Mutational analysis of a nanobody against a sulfur transfer protein

The target is a sulfur transfer protein involved in thiamine biosynthesis, from Anoxybacillus.

Target sequence: MRCIINGEMIDLPAHIRTVAQLLHHFHIHEKIAIVEINMEIIPKAHYGHKQIADGDRIEIVHFVGGG

Starting nanobody, numbered sequentially along the chain: QVQLVESGGGPVEAGGSLRLSCAASGRTDSIYYMAWFRQAPGKEREFLSVLLWRGGFTSIADSVKGRFTMSRDPAKITVYLQMNGLKPEDTAVYYCAAGPREGSLYGSLENSADDWGQGTQVTVSS

Co-folded model of the target and the binder:
Amino acid sequence: MRCIINGEMIDLPAHIRTVAQLLHHFHIHEKIAIVEINMEIIPKAHYGHKQIADGDRIEIVHFVGGG
Amino acid sequence: QVQLVESGGGPVEAGGSLRLSCAASGRTDSIYYMAWFRQAPGKEREFLSVLLWRGGFTSIADSVKGRFTMSRDPAKITVYLQMNGLKPEDTAVYYCAAGPREGSLYGSLENSADDWGQGTQVTVSS
């Protein structure tokens, strides 16, 4: 499938179907991420089951906590 | 370009409270998020909190969760950091940052921020 992720067109492997799988694909821990799909912020509790669709516009905002 | 001006820092006794402000001006329509960081002498810059400007969603770093809260005044294009229960370990320069949508996937908020304030010193005495 193909999505726009942080402004870039990215082809994703077919096994990437959920927000949690997407974050693991980019080596981003769910704890340090905020995910927005099509202008809607996805609650962290939903990462395991929220489906990603072809053509989705996704923003991944992540941070490395110092504390 | 967005200009960011922090204020509200200063000396404070342990256990005390401070509220930091960061007012944004200039091309503020490009702001996707605003964030607070701090840096103590000899340490790396530490992420504290982020606010996504549309909708006001916030996230707080675990190290200060329960003591620090972030908020905004959308009419003034200003974010705040309320700091309660301050400890000597909170002594640092506190920075405000603002960044756009579409930051690099391989960088963090710190690396994607376009604009930084000059910082405001917080000094917590024991």

All structures and effects on binding described here are computed predictions, and none has been tested by experiment.

The first trial makes two mutations in the nanobody, Phe57→Tyr in CDR2 and Gly107→Glu in CDR3. Phe57 rests against the target's Ile34 and Ile41, while the Gly107 backbone hydrogen-bonds to target His62. The pair is predicted to boost binding, and the variant becomes the parent sequence on which further mutations are made. Both new residues keep these contacts, and binder Ser108 now meets target His62 and Phe63. Neither mutation can be credited alone.

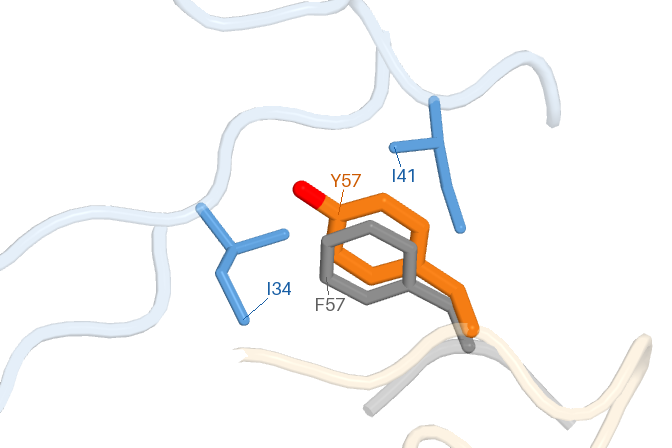
Phe57→Tyr is shown with the old side chain in gray, the new one in orange, and target residues Ile34 and Ile41 in blue. The close-ups each come from a single predicted structure, whose polar contacts are dashed; the text counts only contacts that most of the models share.

The second trial combines Glu102→Arg and Ser108→Thr in CDR3. Glu102 lies against target Asn6 and Gly7 and forms a backbone hydrogen bond with target Glu59; Ser108 touches target His62 and Phe63. The variant scores below the parent sequence and is discarded. It cannot be placed reliably on the target, though repulsion between the new arginine and nearby target Arg57 is a plausible cause.

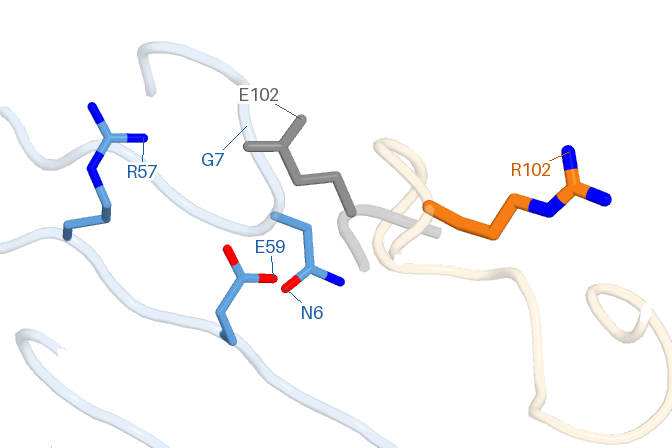
Glu102→Arg is shown with target Asn6, Gly7, Arg57 and Glu59.

In the third trial, Gly103→Ala accompanies Ser108→Asp. The glycine backbone hydrogen-bonds to target Asn6, and the serine sits against target His62 and Phe63. The result is a predicted gain, and both mutations are carried forward. Ala103 keeps the hydrogen bond, while Asp108 retains only the His62 contact, so the contacts do not explain the improvement.

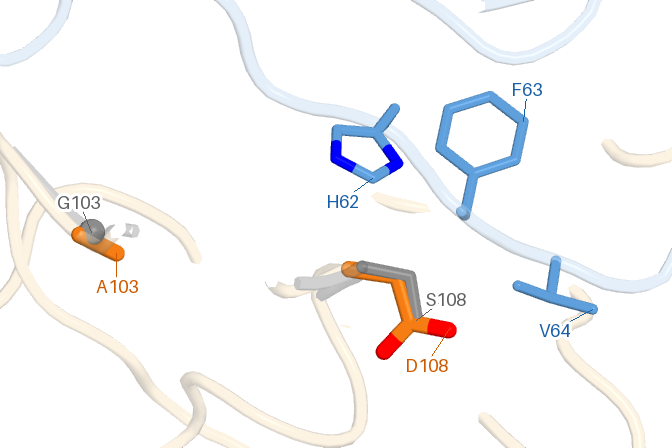
Ser108→Asp and Gly103→Ala appear with target His62, Phe63 and Val64.

The fourth trial, Tyr32→Arg, replaces a CDR1 residue that hydrogen-bonds to target Glu36 and leans on target Glu59 and Val61. It is predicted to be severely damaging, and Tyr32 stays. No dependable binding arrangement emerges. Although arginine might seem suited to the neighboring glutamates, it probably cannot replace a flat ring that covers valine while holding a hydroxyl in position.

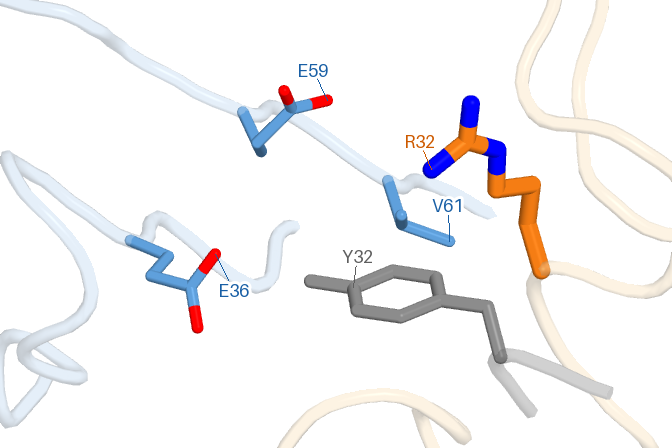
Tyr32→Arg is shown with target Glu36, Glu59 and Val61.

The fifth trial makes Tyr106→Met in CDR3, where the tyrosine only grazes target Phe26 and His62. The mutation is predicted to be tolerated, with essentially no change, and is not adopted. Methionine makes no persistent contact with the target, suggesting that this side chain contributes little to the interface.

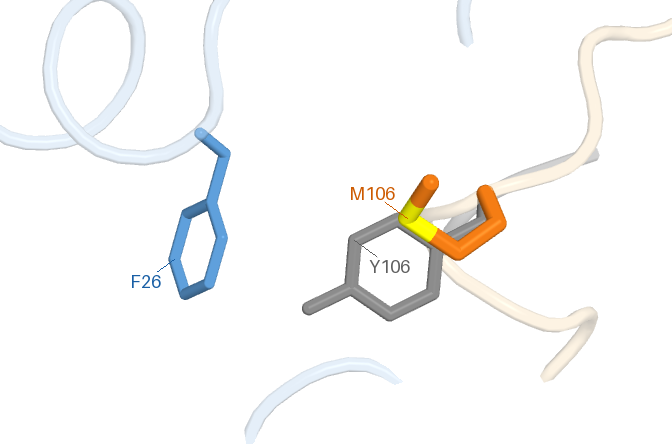
Tyr106→Met appears with target Phe26.

The sixth trial, Val50→Thr, alters a CDR2 residue in marginal contact with target Ile34 and Phe63. The variant scores about level with the parent sequence, which is retained. Threonine makes the same faint contacts, and binder Arg101 gains one with target Met39. The similar shapes of valine and threonine may explain the indifference.

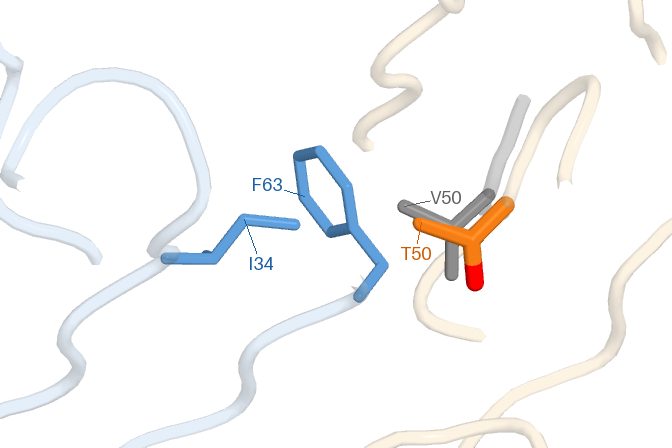
Val50→Thr is shown with target Ile34 and Phe63.

The seventh trial introduces Arg101→Tyr in CDR3. The arginine forms salt bridges with target Glu36 and Glu59 and also lies against the latter. This variant underperforms in silico and is set aside. Tyrosine still touches Glu59, but the salt bridges disappear, as does the contact of binder Ser59 with target Ile34. This acidic patch appears to favor a positive charge at position 101.

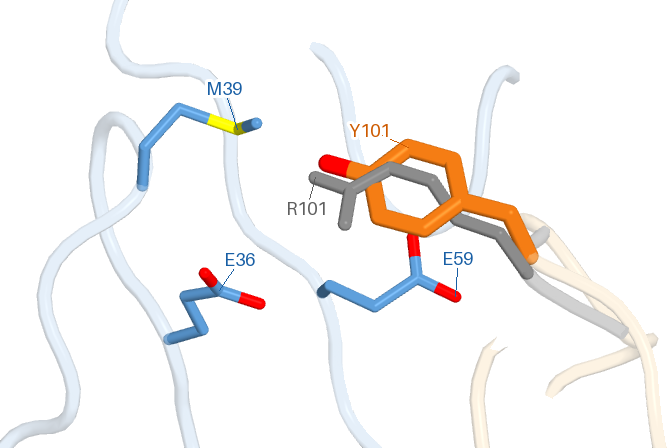
Arg101→Tyr appears with target Glu36, Met39 and Glu59.

The eighth trial pairs Tyr32→Val with Leu105→Thr. Tyr32 engages target Glu36, Glu59 and Val61, while Leu105 in CDR3 nestles among target Ile5, Phe26 and Ile60 and makes a backbone hydrogen bond to His62. A large predicted loss follows, and neither mutation is kept. The modeled complex is too uncertain to interpret. Valine lacks the tyrosine hydroxyl, and threonine is smaller and more polar than leucine, so either could be responsible.

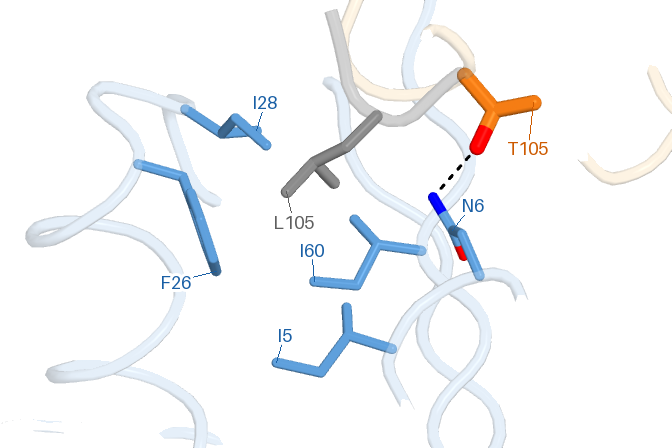
Leu105→Thr is shown with target Ile5, Asn6, Phe26, Ile28 and Ile60.

The ninth trial combines Tyr57→Leu and Leu105→Gln. Both original residues cover hydrophobic target surface, Tyr57 at Ile34 and Ile41, and Leu105 at Ile5, Phe26 and Ile60. The combination is predicted to diminish binding and is dropped. Its position on the target is unresolved. A polar amide may suit the nonpolar patch poorly, but losing the ring at position 57 could also matter.

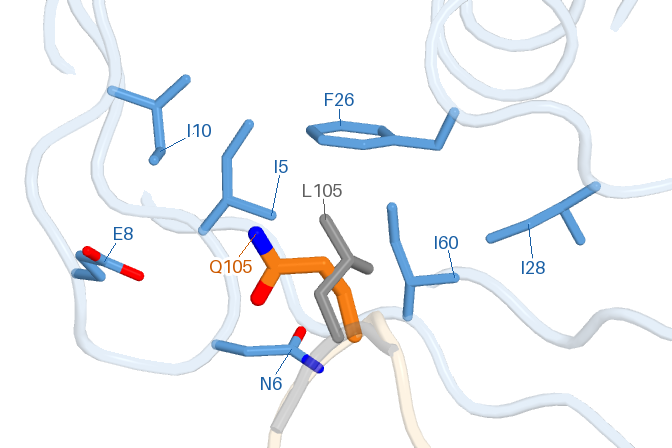
Leu105→Gln appears with target residues including Ile5, Phe26, Ile28 and Ile60.

The tenth trial, Asp108→Leu, replaces a residue that touches target His62. The variant scores below the parent sequence, so aspartate remains. Leucine contacts target Val64 instead, and this nonpolar contact may not compensate for giving up a small polar side chain beside the histidine.

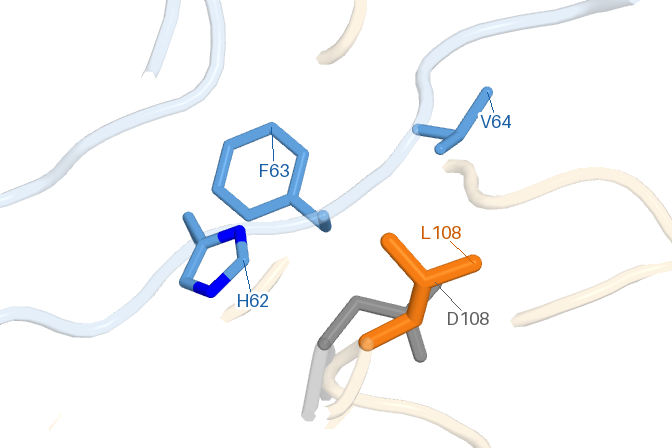
Asp108→Leu is shown with target His62, Phe63 and Val64.

The eleventh trial joins Tyr32→Phe to Ser104→Tyr. Tyr32 hydrogen-bonds to target Glu36 and contacts Glu59 and Val61, whereas Ser104 in CDR3 merely brushes target Asn6. The pair underperforms badly in silico and is rejected. No trustworthy complex is obtained. Removing the hydroxyl at position 32 could be costly, although crowding by the new ring at 104 is also possible.

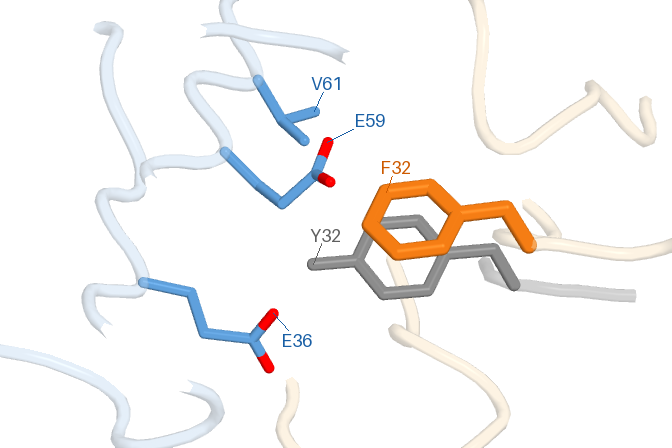
Tyr32→Phe appears with target Glu36, Glu59 and Val61.

The twelfth trial makes Ala103→Leu, at a residue whose backbone hydrogen-bonds to target Asn6. The outcome is a predicted loss, and alanine is kept. Leucine preserves that bond, adds a backbone hydrogen bond to target Glu59 and touches Val61, while binder Leu105 gains contact with Asn6. These additions do not explain the loss; the bulkier side chain may strain the loop.

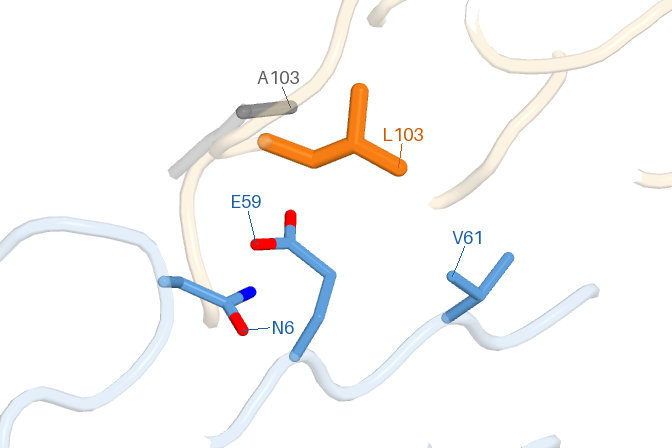
Ala103→Leu is shown with target Asn6, Glu59 and Val61.

The thirteenth trial is Glu102→Lys. In the current parent sequence, Glu102 forms a salt bridge with target Arg57, alongside its contacts with Asn6 and Gly7 and its backbone bond to Glu59. The mutation is predicted to be damaging and is not retained. Lysine finds no lasting partner, and binder Tyr32 loses contact with target Glu59. Reversing the charge probably turns attraction to Arg57 into repulsion.

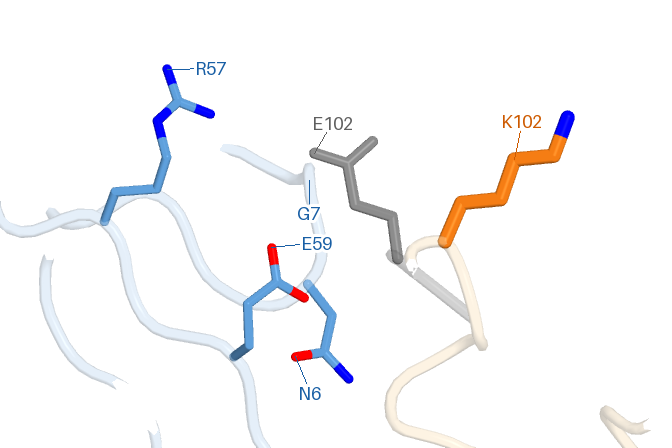
Glu102→Lys appears with target Asn6, Gly7, Arg57 and Glu59.

The fourteenth trial combines Tyr32→Val with the reversion Tyr57→Phe. The former tyrosine contacts target Glu36, Glu59 and Val61, and the latter target Ile34 and Ile41. The variant scores far below the parent sequence and is discarded, with no reliable placement on the target. Because the starting nanobody accommodates Phe57, the loss of Tyr32 is the likelier main cause, though it is not isolated here.

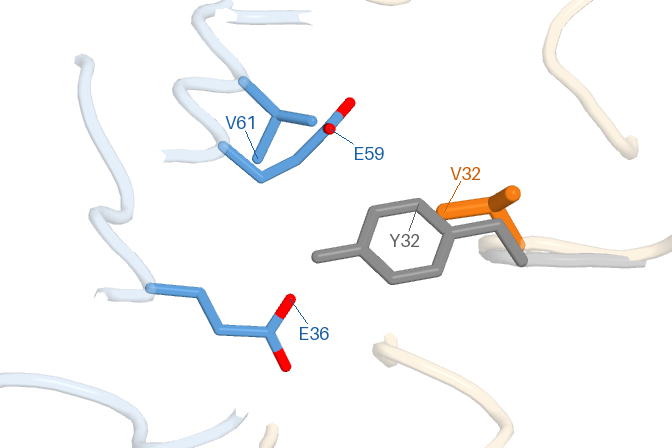
Tyr32→Val is laid onto the parent sequence's pose, with target Glu36, Glu59 and Val61.

The fifteenth trial, Leu105→Ile, reshapes the side chain lying against target Ile5, Phe26 and Ile60. It is predicted to be advantageous and enters the parent sequence. Isoleucine keeps Phe26, Ile60 and the backbone bond to target His62, but exchanges Ile5 for target Ile28. Branching nearer the backbone may fit this patch better while preserving its nonpolar character.

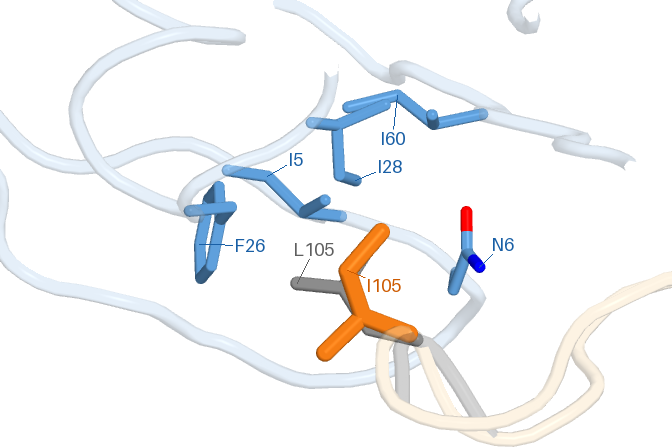
Leu105→Ile is shown with target Ile5, Asn6, Phe26, Ile28 and Ile60.

The sixteenth trial makes Asp108→Thr, where aspartate now touches target His62 and Val64. Predicted binding is about unchanged, and the parent sequence stands. Threonine holds both contacts and adds target Phe63. Considered with the leucine variant, this suggests that small size or polarity matters more here than negative charge.

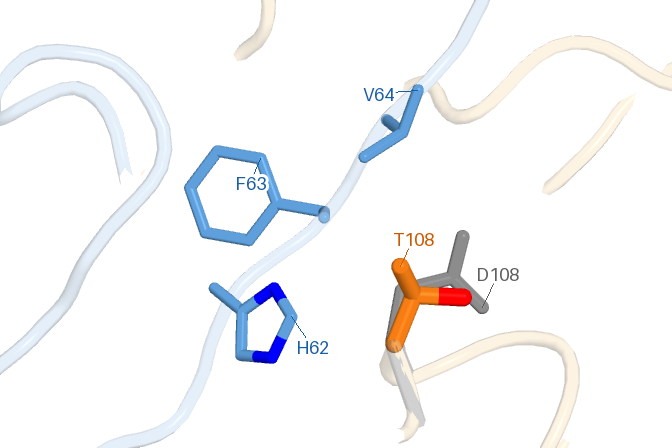
Asp108→Thr appears with target His62, Phe63 and Val64.

The seventeenth trial couples Tyr33→His with Glu102→Arg. Tyr33 in CDR1 has no consistent target contact, while Glu102 meets target Asn6, Gly7 and, through a backbone bond, Glu59. The pair is predicted to diminish binding sharply and is rejected. His33 remains unengaged, Arg102 only skims Asn6, and binder Tyr32 loses Glu59, although binder Tyr106 gains target Phe26. The result fits a penalty for positive charge at 102, without excluding an effect of His33.

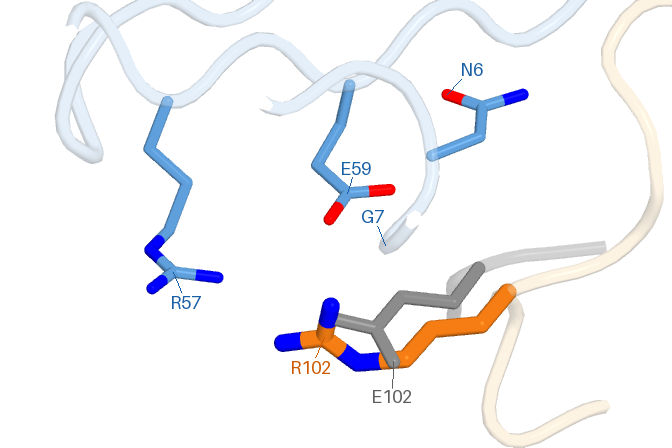
Glu102→Arg appears with target Asn6, Gly7, Arg57 and Glu59.

The eighteenth trial, Leu109→Val, shortens a CDR3 residue that contacts target Val61 and Phe63 and shares a backbone-to-backbone hydrogen bond with His62. The variant outperforms the parent sequence in silico and replaces it. Valine keeps the hydrogen bond and Phe63 but gives up Val61. The contacts alone do not explain the gain; valine's preference for an extended backbone may support the pairing with His62.

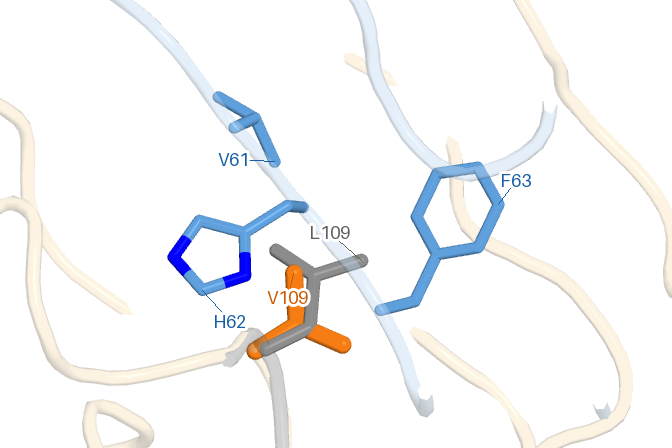
Leu109→Val is shown with target Val61, His62 and Phe63.

The best design overall carries Phe57→Tyr, Gly103→Ala, Leu105→Ile, Gly107→Glu, Ser108→Asp and Leu109→Val. It scores far above the starting nanobody, and its interface is predicted with moderate confidence.

Final sequence: QVQLVESGGGPVEAGGSLRLSCAASGRTDSIYYMAWFRQAPGKEREFLSVLLWRGGYTSIADSVKGRFTMSRDPAKITVYLQMNGLKPEDTAVYYCAAGPREASIYEDVENSADDWGQGTQVTVSS

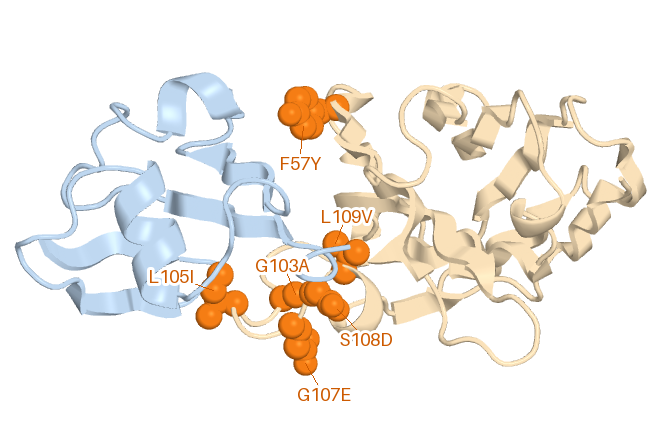
The whole final complex shows the target in pale blue and the nanobody in pale orange, with side chains that differ from the start as orange spheres.

Against this target, the predictions favor a binder that combines matched charges, nonpolar contacts and backbone hydrogen bonds. The target's Glu36 and Glu59 are best served by binder Tyr32 and Arg101, with binder Arg54 also bridging to Glu36. Binder Glu102 suits the neighborhood of target Arg57, although their salt bridge appears in only some models. Isoleucine is favored at binder position 105, against target Phe26, Ile28 and Ile60, and valine at 109, against target Phe63. An aromatic residue at 57 covers target Ile34 and Ile41, and the unmutated binder Leu52 and Phe47 extend the nonpolar interface. Binder residues 105, 107 and 109 hold target His62 through backbone hydrogen bonds, while the preferred side chains nearby are small at 103 and small and polar at 108.

The predictions argue most strongly against replacing Tyr32, since every variant lacking it fares much worse. They also disfavor positive charge at 102, tyrosine in place of Arg101, leucine at 103 or 108 and, on the evidence of paired mutations only, polar residues at 105. Additional contacts do not by themselves bring a predicted gain.